The target is a bacterial dTDP-6-deoxy-3,4-keto-hexulose isomerase, an enzyme that acts on a nucleotide-linked sugar. The site is a surface of loops and strands where hydrophobic, polar and charged side chains lie together.

Target sequence: MVKIHPLADVQSENIGDGTQIWQYCVVLENAVIGKNCNINCQVLIENDVVIGDEVTIKPGVQVWDGVTLEDDVFVGPNVTFTNDLFPKSKNLSFELKRTLIKKGASIGANATILAGITVGENALIGAGSVLTKDVPANEIWVGNPAKFFKKLEND

The binder is a 65-residue minibinder that meets this surface with two helices. All structures and outcomes here are computed rather than measured, so read every effect on binding as a prediction.

Starting binder sequence: DKPVFTKEEVDELIQLTLSAYVKYRQIAARSKDGKEKEEAKRRAKIAKALFDYFDDYYQKFYPGQ

Each design carries one mutation and is compared with the parent sequence, meaning the best design so far.

Q: The first design changes glutamine 26 to methionine in helix 1. Gln26 hydrogen-bonds to the backbone of target Asn30 and Asn47 and rests against target Val32. The claim is that this variant is the better binder. Agree or disagree?

A: Disagree; predicted binding is about equal. Met26 lies against target Val32, Asp48 and Val50, and in this setting the added packing may offset the lost hydrogen bonds. The parent sequence keeps Gln26.

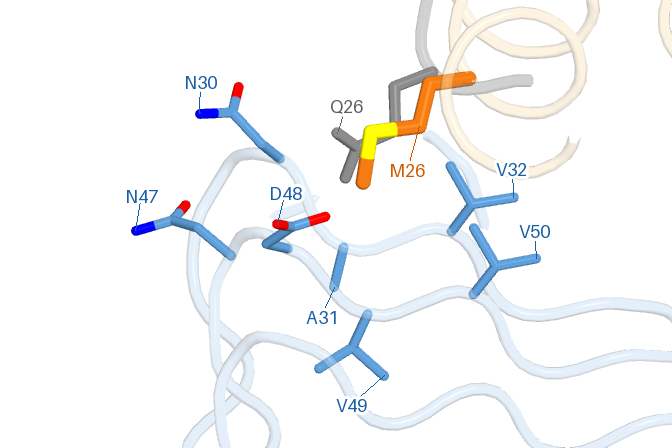
Glutamine 26 (gray) to methionine (orange), with target residues including Asn30, Val32, Asn47 and Val50 in blue. Here and below, any dashes link polar atoms that lie close in one sampled model; the discussion ignores those that don't recur across predictions.

Q: Ser19, in helix 1, sits against target Arg98. How would you describe the impact of mutating serine 19 to glutamine?

A: Negligible, the prediction suggests. Gln19 also leans on Arg98, and binder Gln15 gains packing there, but the longer side chain finds no new partner. Ser19 stays.

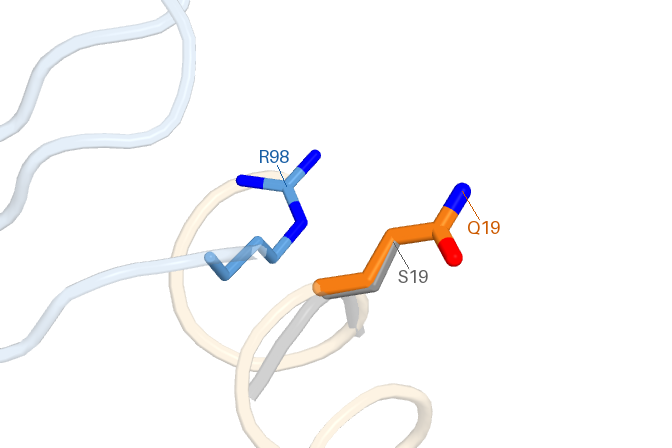
Serine 19 to glutamine, beside target Arg98.

Q: Suppose someone changes alanine 29 to histidine, where helix 1 meets target Asn14 and Val32. Would that be an upgrade?

A: No, a predicted downgrade. The variant cannot be placed reliably on the target, so its contacts are unknown. A ring may be too bulky for a spot that accommodates a methyl group.

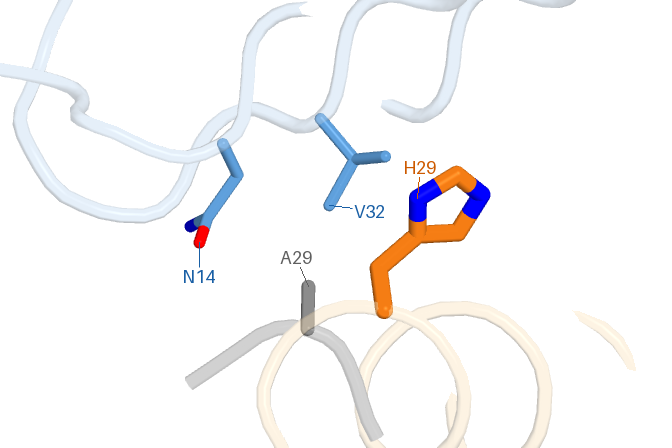
Alanine 29 to histidine, with target Asn14 and Val32.

Q: Arg25, in helix 1, lies against target Val50. Is binding worse or better with arginine 25 to valine?

A: Worse, by prediction, and no dependable bound arrangement emerges. Although valine is hydrophobic, it may be too short to replace arginine's long stem, and its branched shape is less suited to a helix.

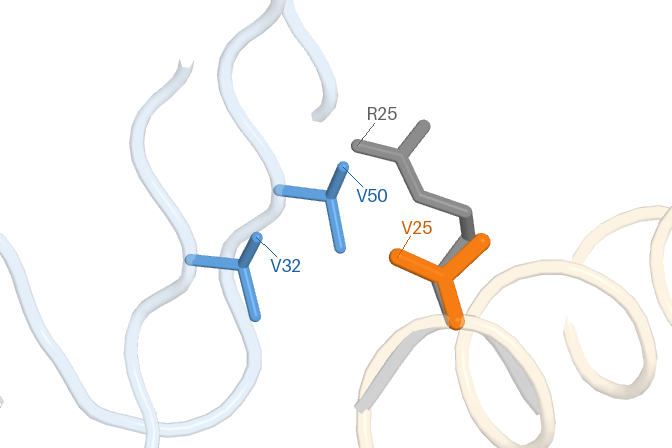
Arginine 25 to valine, with target Val32 and Val50.

Q: In helix 2, Phe51 presses on target Leu100. Would phenylalanine 51 to leucine be a gain or a loss for binding?

A: A predicted gain. Leu51 keeps the contact with Leu100, and binder Gln15 adds packing against target Arg98. The smaller hydrophobic side chain may let the binder settle more comfortably. Leu51 enters the parent sequence.

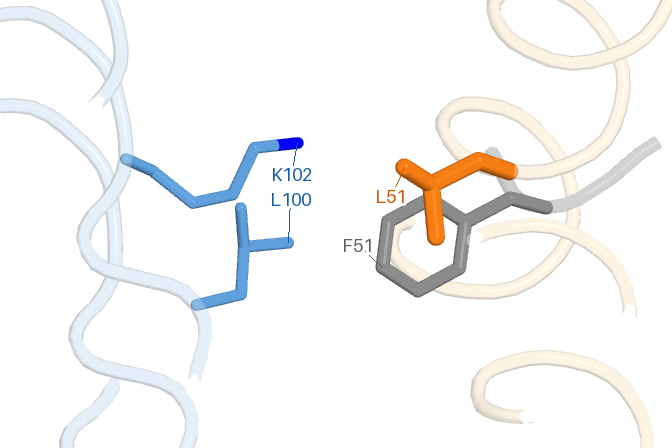
Phenylalanine 51 to leucine, with target Leu100 and Lys102.

Q: With Leu51 in place, binder Gln26 still bonds to the backbone of target Asn30 and Asn47 and touches Val32. What would you expect from glutamine 26 to methionine now?

A: Expect much weaker binding. The modelled complex is too uncertain to read contacts from. Methionine cannot replace the amide's hydrogen bonds, which seem to matter more in this parent sequence than in the starting one.

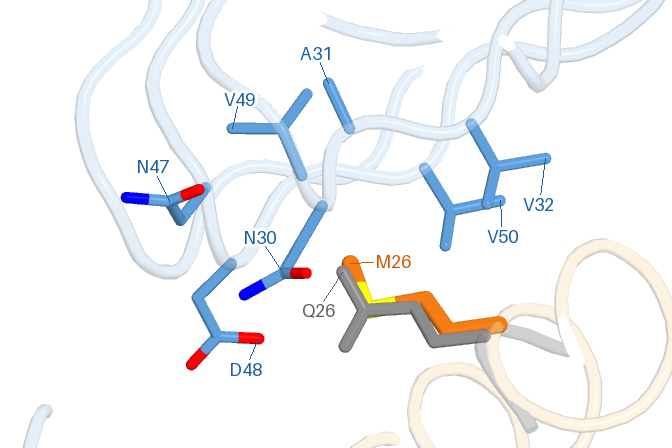
Glutamine 26 to methionine, with target Asn30, Val32, Asn47 and their neighbors.

Q: Tyr58, in helix 2, only grazes target Asp134. The claim is that tyrosine 58 to lysine makes a better binder. Agree or disagree?

A: Agree, it is predicted to bind better. Lys58 forms a salt bridge with Asp134, probably turning a marginal contact into a useful polar one. Lys58 joins Leu51 in the parent sequence.

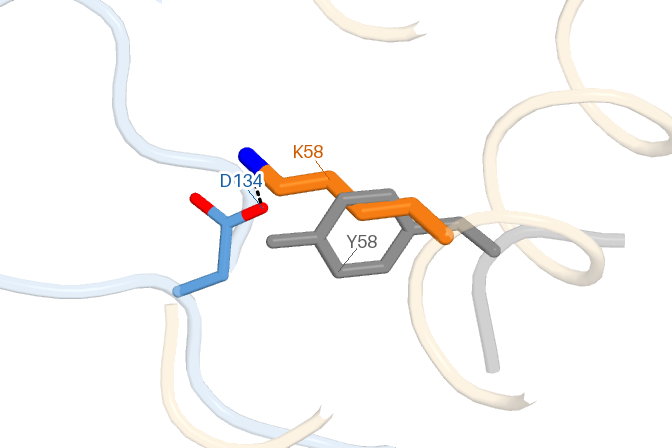
Tyrosine 58 to lysine, beside target Asp134.

Q: In this new parent sequence, Gln26 retains its bonds to the backbone of target Asn30 and Asn47 and its contact with Val32. How would you describe the impact of glutamine 26 to methionine here?

A: Negative, according to the prediction. Met26 rests on target Asp48, Val49 and Val50, while binder Leu18 loses touch with target Thr68. Packing apparently fails to repay the lost hydrogen bonds here, a reminder that a mutation's effect can depend on the rest of the sequence.

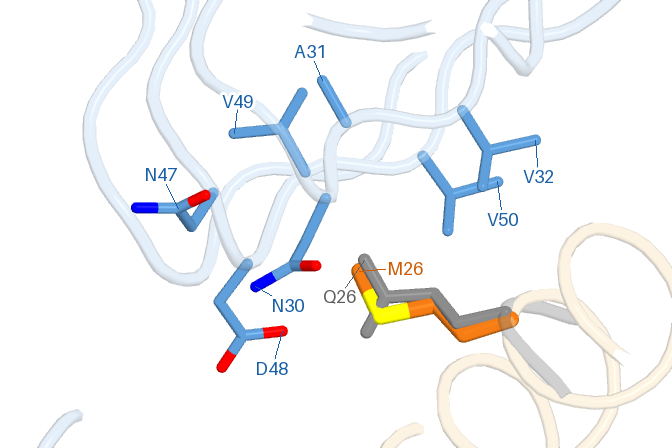
Glutamine 26 to methionine, with target Asn30, Asn47, Asp48, Val49 and Val50.

Q: Leu18, in helix 1, nestles against target Thr68, Arg98 and Leu100. Suppose someone changes leucine 18 to valine. Would that be an upgrade?

A: No, a computed downgrade. Val18 reaches only Arg98. Being hydrophobic seems insufficient without the length to span this patch.

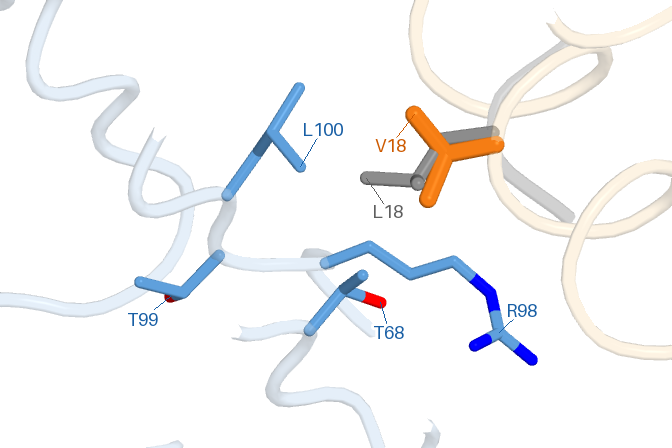
Leucine 18 to valine, with target Thr68, Arg98, Thr99 and Leu100.

Q: Binder Arg25 still rests on target Val50. Is binding worse or better with arginine 25 to lysine?

A: Neither; predicted binding is about unchanged. Lys25 makes the same contact. Taken with the valine design, this suggests that a long side chain, perhaps helped by its positive charge, matters more than arginine's particular tip. Arg25 stays.

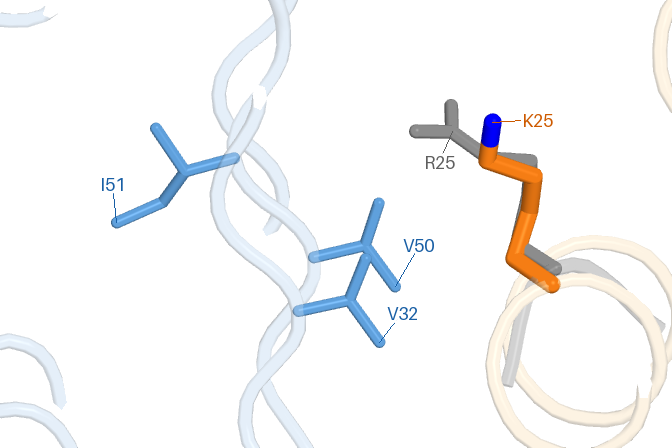
Arginine 25 to lysine, with target Val32, Val50 and Ile51.

Q: Binder Lys58 pairs its charge with target Asp134. Would lysine 58 to asparagine be a gain or a loss?

A: Neither one, as modelled. Asn58 hydrogen-bonds to Asp134, so a neutral donor appears to serve about as well as a charged one, provided it engages the aspartate, which tyrosine hardly does. The parent sequence keeps Lys58.

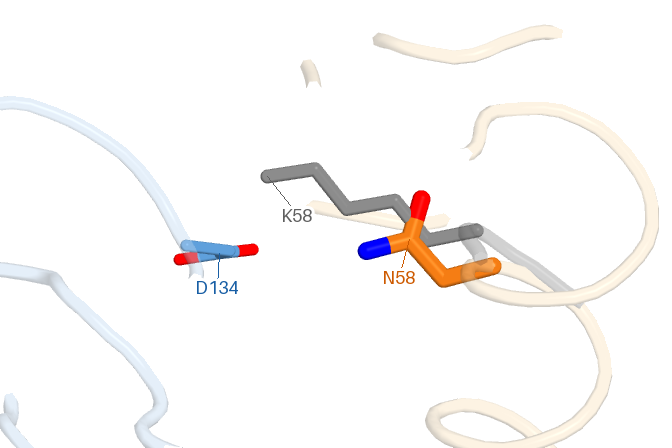
Lysine 58 to asparagine, beside target Asp134.

Q: Gln59, in helix 2, brushes target Pro136 and Ala137. What would you expect from glutamine 59 to serine?

A: Expect roughly unchanged binding. Ser59 has no lasting contact with the target, but there is probably little to lose from so light a touch. Gln59 remains.

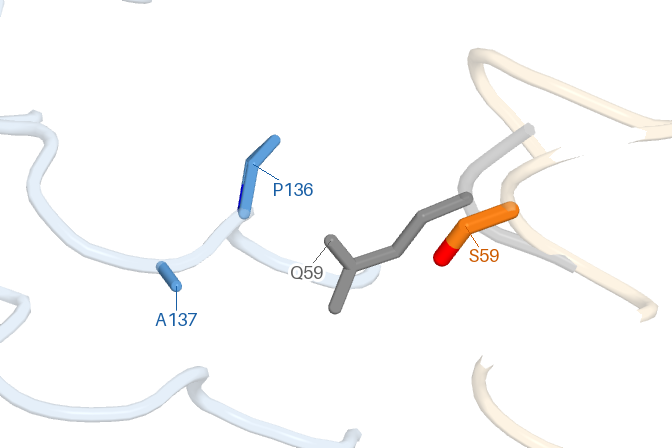
Glutamine 59 to serine, with target Pro136 and Ala137.

Q: Asp55, in helix 2, forms a salt bridge with target Lys102. The claim is that aspartate 55 to threonine gives a better binder. Agree or disagree?

A: Agree, and the predicted improvement is large. Thr55 hydrogen-bonds to Lys102, and binder Gln59 gains a hydrogen bond to the backbone of target Ala137. With binder Asp52 and Asp56 nearby, removing one negative charge may ease an acidic cluster and let helix 2 sit better. Thr55 is carried forward with Leu51 and Lys58.

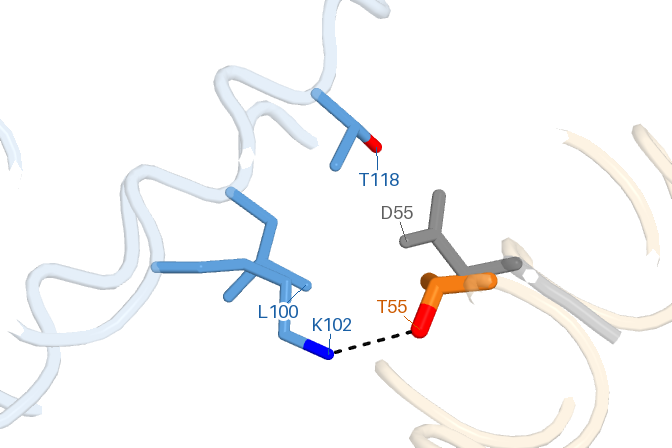
Aspartate 55 to threonine, with target Leu100, Lys102 and Thr118.

Q: Asp52, in helix 2, makes a salt bridge with target Lys102 but also lies near the like charge of target Glu70. How would you describe the impact of aspartate 52 to leucine?

A: Strongly negative, in the prediction, with no trustworthy placement of the binder. Leucine removes the possible repulsion, but also the remaining salt bridge to Lys102, and puts a nonpolar group among charges. Those costs probably dominate.

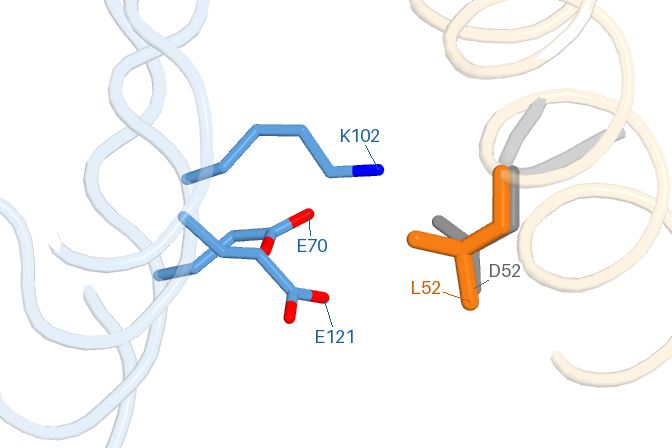
Aspartate 52 to leucine, with target Glu70, Lys102 and Glu121.

Q: Gln15, in helix 1, lies along target Arg98 and hydrogen-bonds to its backbone. Suppose someone changes glutamine 15 to glutamate. Would that be an upgrade?

A: No, a modelled downgrade. Glu15 keeps the packing but loses the backbone bond, and binder Lys48 now sits near the like charge of target Lys102. Unlike glutamine, charged glutamate cannot donate a hydrogen bond, which may outweigh any attraction to the arginine.

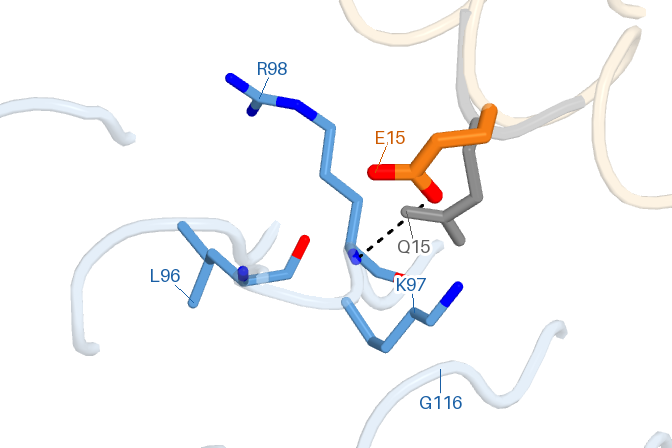
Glutamine 15 to glutamate, with target Leu96, Lys97, Arg98 and Gly116.

Q: The parent sequence retains Gln15, with its packing and backbone bond at target Arg98. Is binding worse or better with glutamine 15 to alanine?

A: Worse, as computed. Ala15 makes no consistent contact, binder Ser19 loses its contact with Arg98, and binder Lys48 again approaches target Lys102. Both replacements lose the backbone bond, which points to it as glutamine's likely contribution.

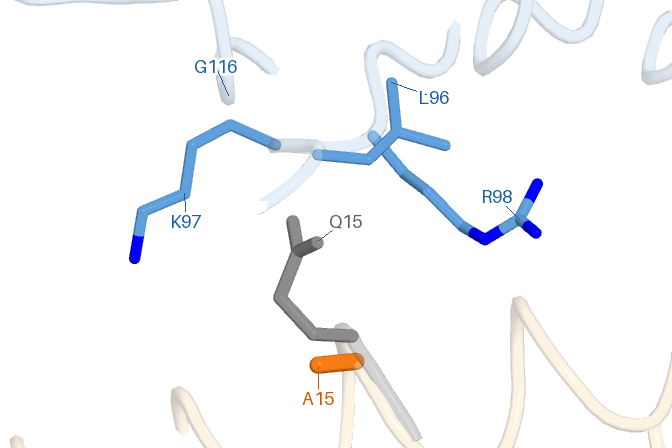
Glutamine 15 to alanine, with target Leu96, Lys97, Arg98 and Gly116.

Q: Ile14, in helix 1, just skims target Thr118. Would isoleucine 14 to valine be a gain or a loss?

A: Neither one is predicted. Val14 touches Thr118 just as faintly, so this position seems peripheral enough to tolerate a small trim. Ile14 stays.

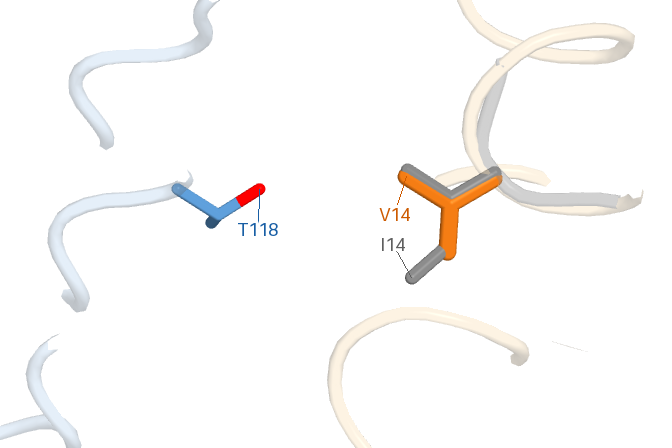
Isoleucine 14 to valine, beside target Thr118.

Q: Lys48, in helix 2, forms a salt bridge with target Glu70. What would you expect from lysine 48 to asparagine?

A: Expect weaker binding. Asn48 scarcely reaches Glu70. The same exchange at binder position 58 preserves a polar bond, whereas here lysine's length and charge appear to be needed.

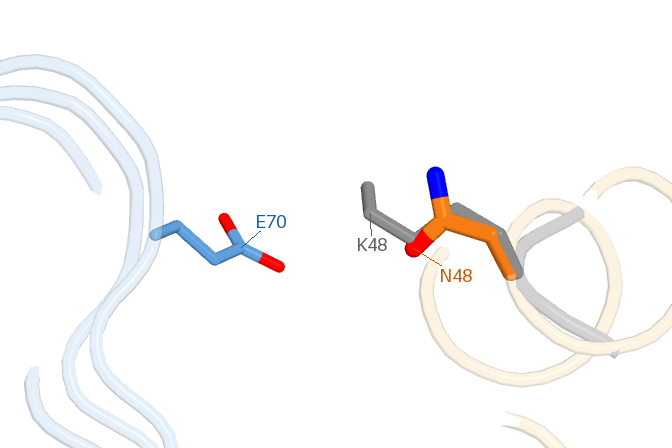
Lysine 48 to asparagine, beside target Glu70.

Q: Asp56, in helix 2, has only a glancing contact with target Lys102. The claim is that aspartate 56 to serine makes a better binder. Agree or disagree?

A: Disagree; computed binding is about equal. Ser56 holds no stable contact, binder Thr55 loses its hydrogen bond to Lys102, and binder Lys48 comes near that same positive charge. The contacts do not explain why these changes cost so little. Asp56 stays.

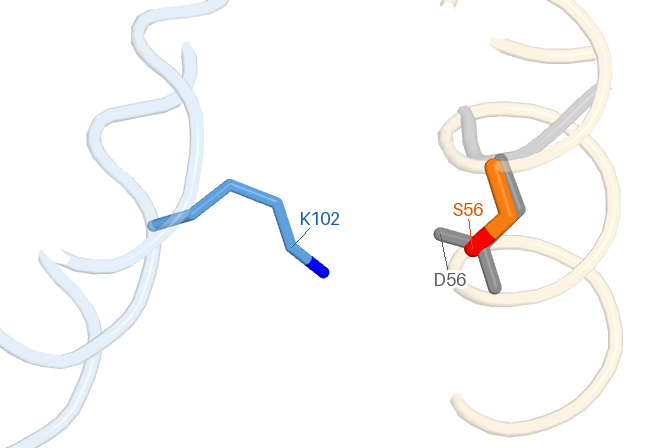
Aspartate 56 to serine, beside target Lys102.

The best design overall combines phenylalanine 51 to leucine, aspartate 55 to threonine and tyrosine 58 to lysine, all in helix 2. Its interface is modelled with confidence, and it is predicted to bind far better than the starting sequence.

Final binder sequence: DKPVFTKEEVDELIQLTLSAYVKYRQIAARSKDGKEKEEAKRRAKIAKALLDYFTDYKQKFYPGQ

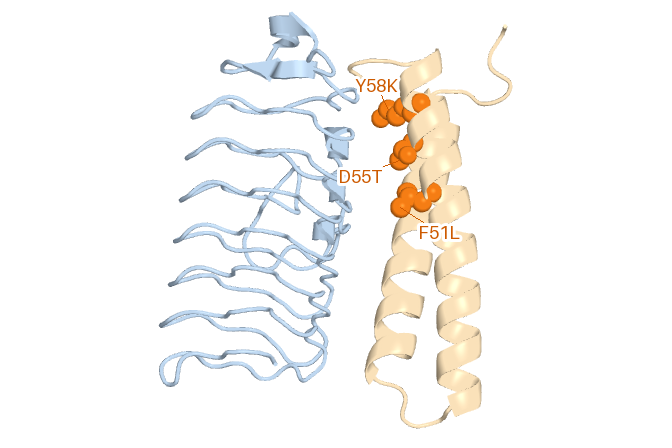
The final complex, with the target in pale blue, the binder in pale orange and the side chains that differ from the start as orange spheres.

Along binder helix 1, the predictions favor glutamines that bond to the target's backbone: Gln15 at target Arg98, and Gln26 at target Asn30 and Asn47. Between them they favor side chains with reach, namely Leu18 across target Thr68, Arg98 and Leu100, and arginine or lysine at position 25 against target Val50. At binder position 29, facing target Asn14 and Val32, small alanine is preferred to histidine.

Along helix 2, they favor leucine over phenylalanine at position 51 against target Leu100, with complementary charges nearby: Lys48 for target Glu70 and Asp52 for target Lys102. Position 55 does much better with neutral threonine than with aspartate, so a salt bridge is not always worth keeping. Position 58 suits a side chain that bonds to target Asp134, either lysine or asparagine. The mutations tried at binder positions 14, 19, 56 and 59 make little predicted difference, although Gln59 is tested only before it gains its backbone bond.

The predictions argue against shortening binder positions 18, 25 or 48 until they lose their partners, adding bulk at 29, or putting a hydrophobic residue in place of Asp52. They also disfavor giving up the glutamine at 15 or, once Leu51 is present, the one at 26.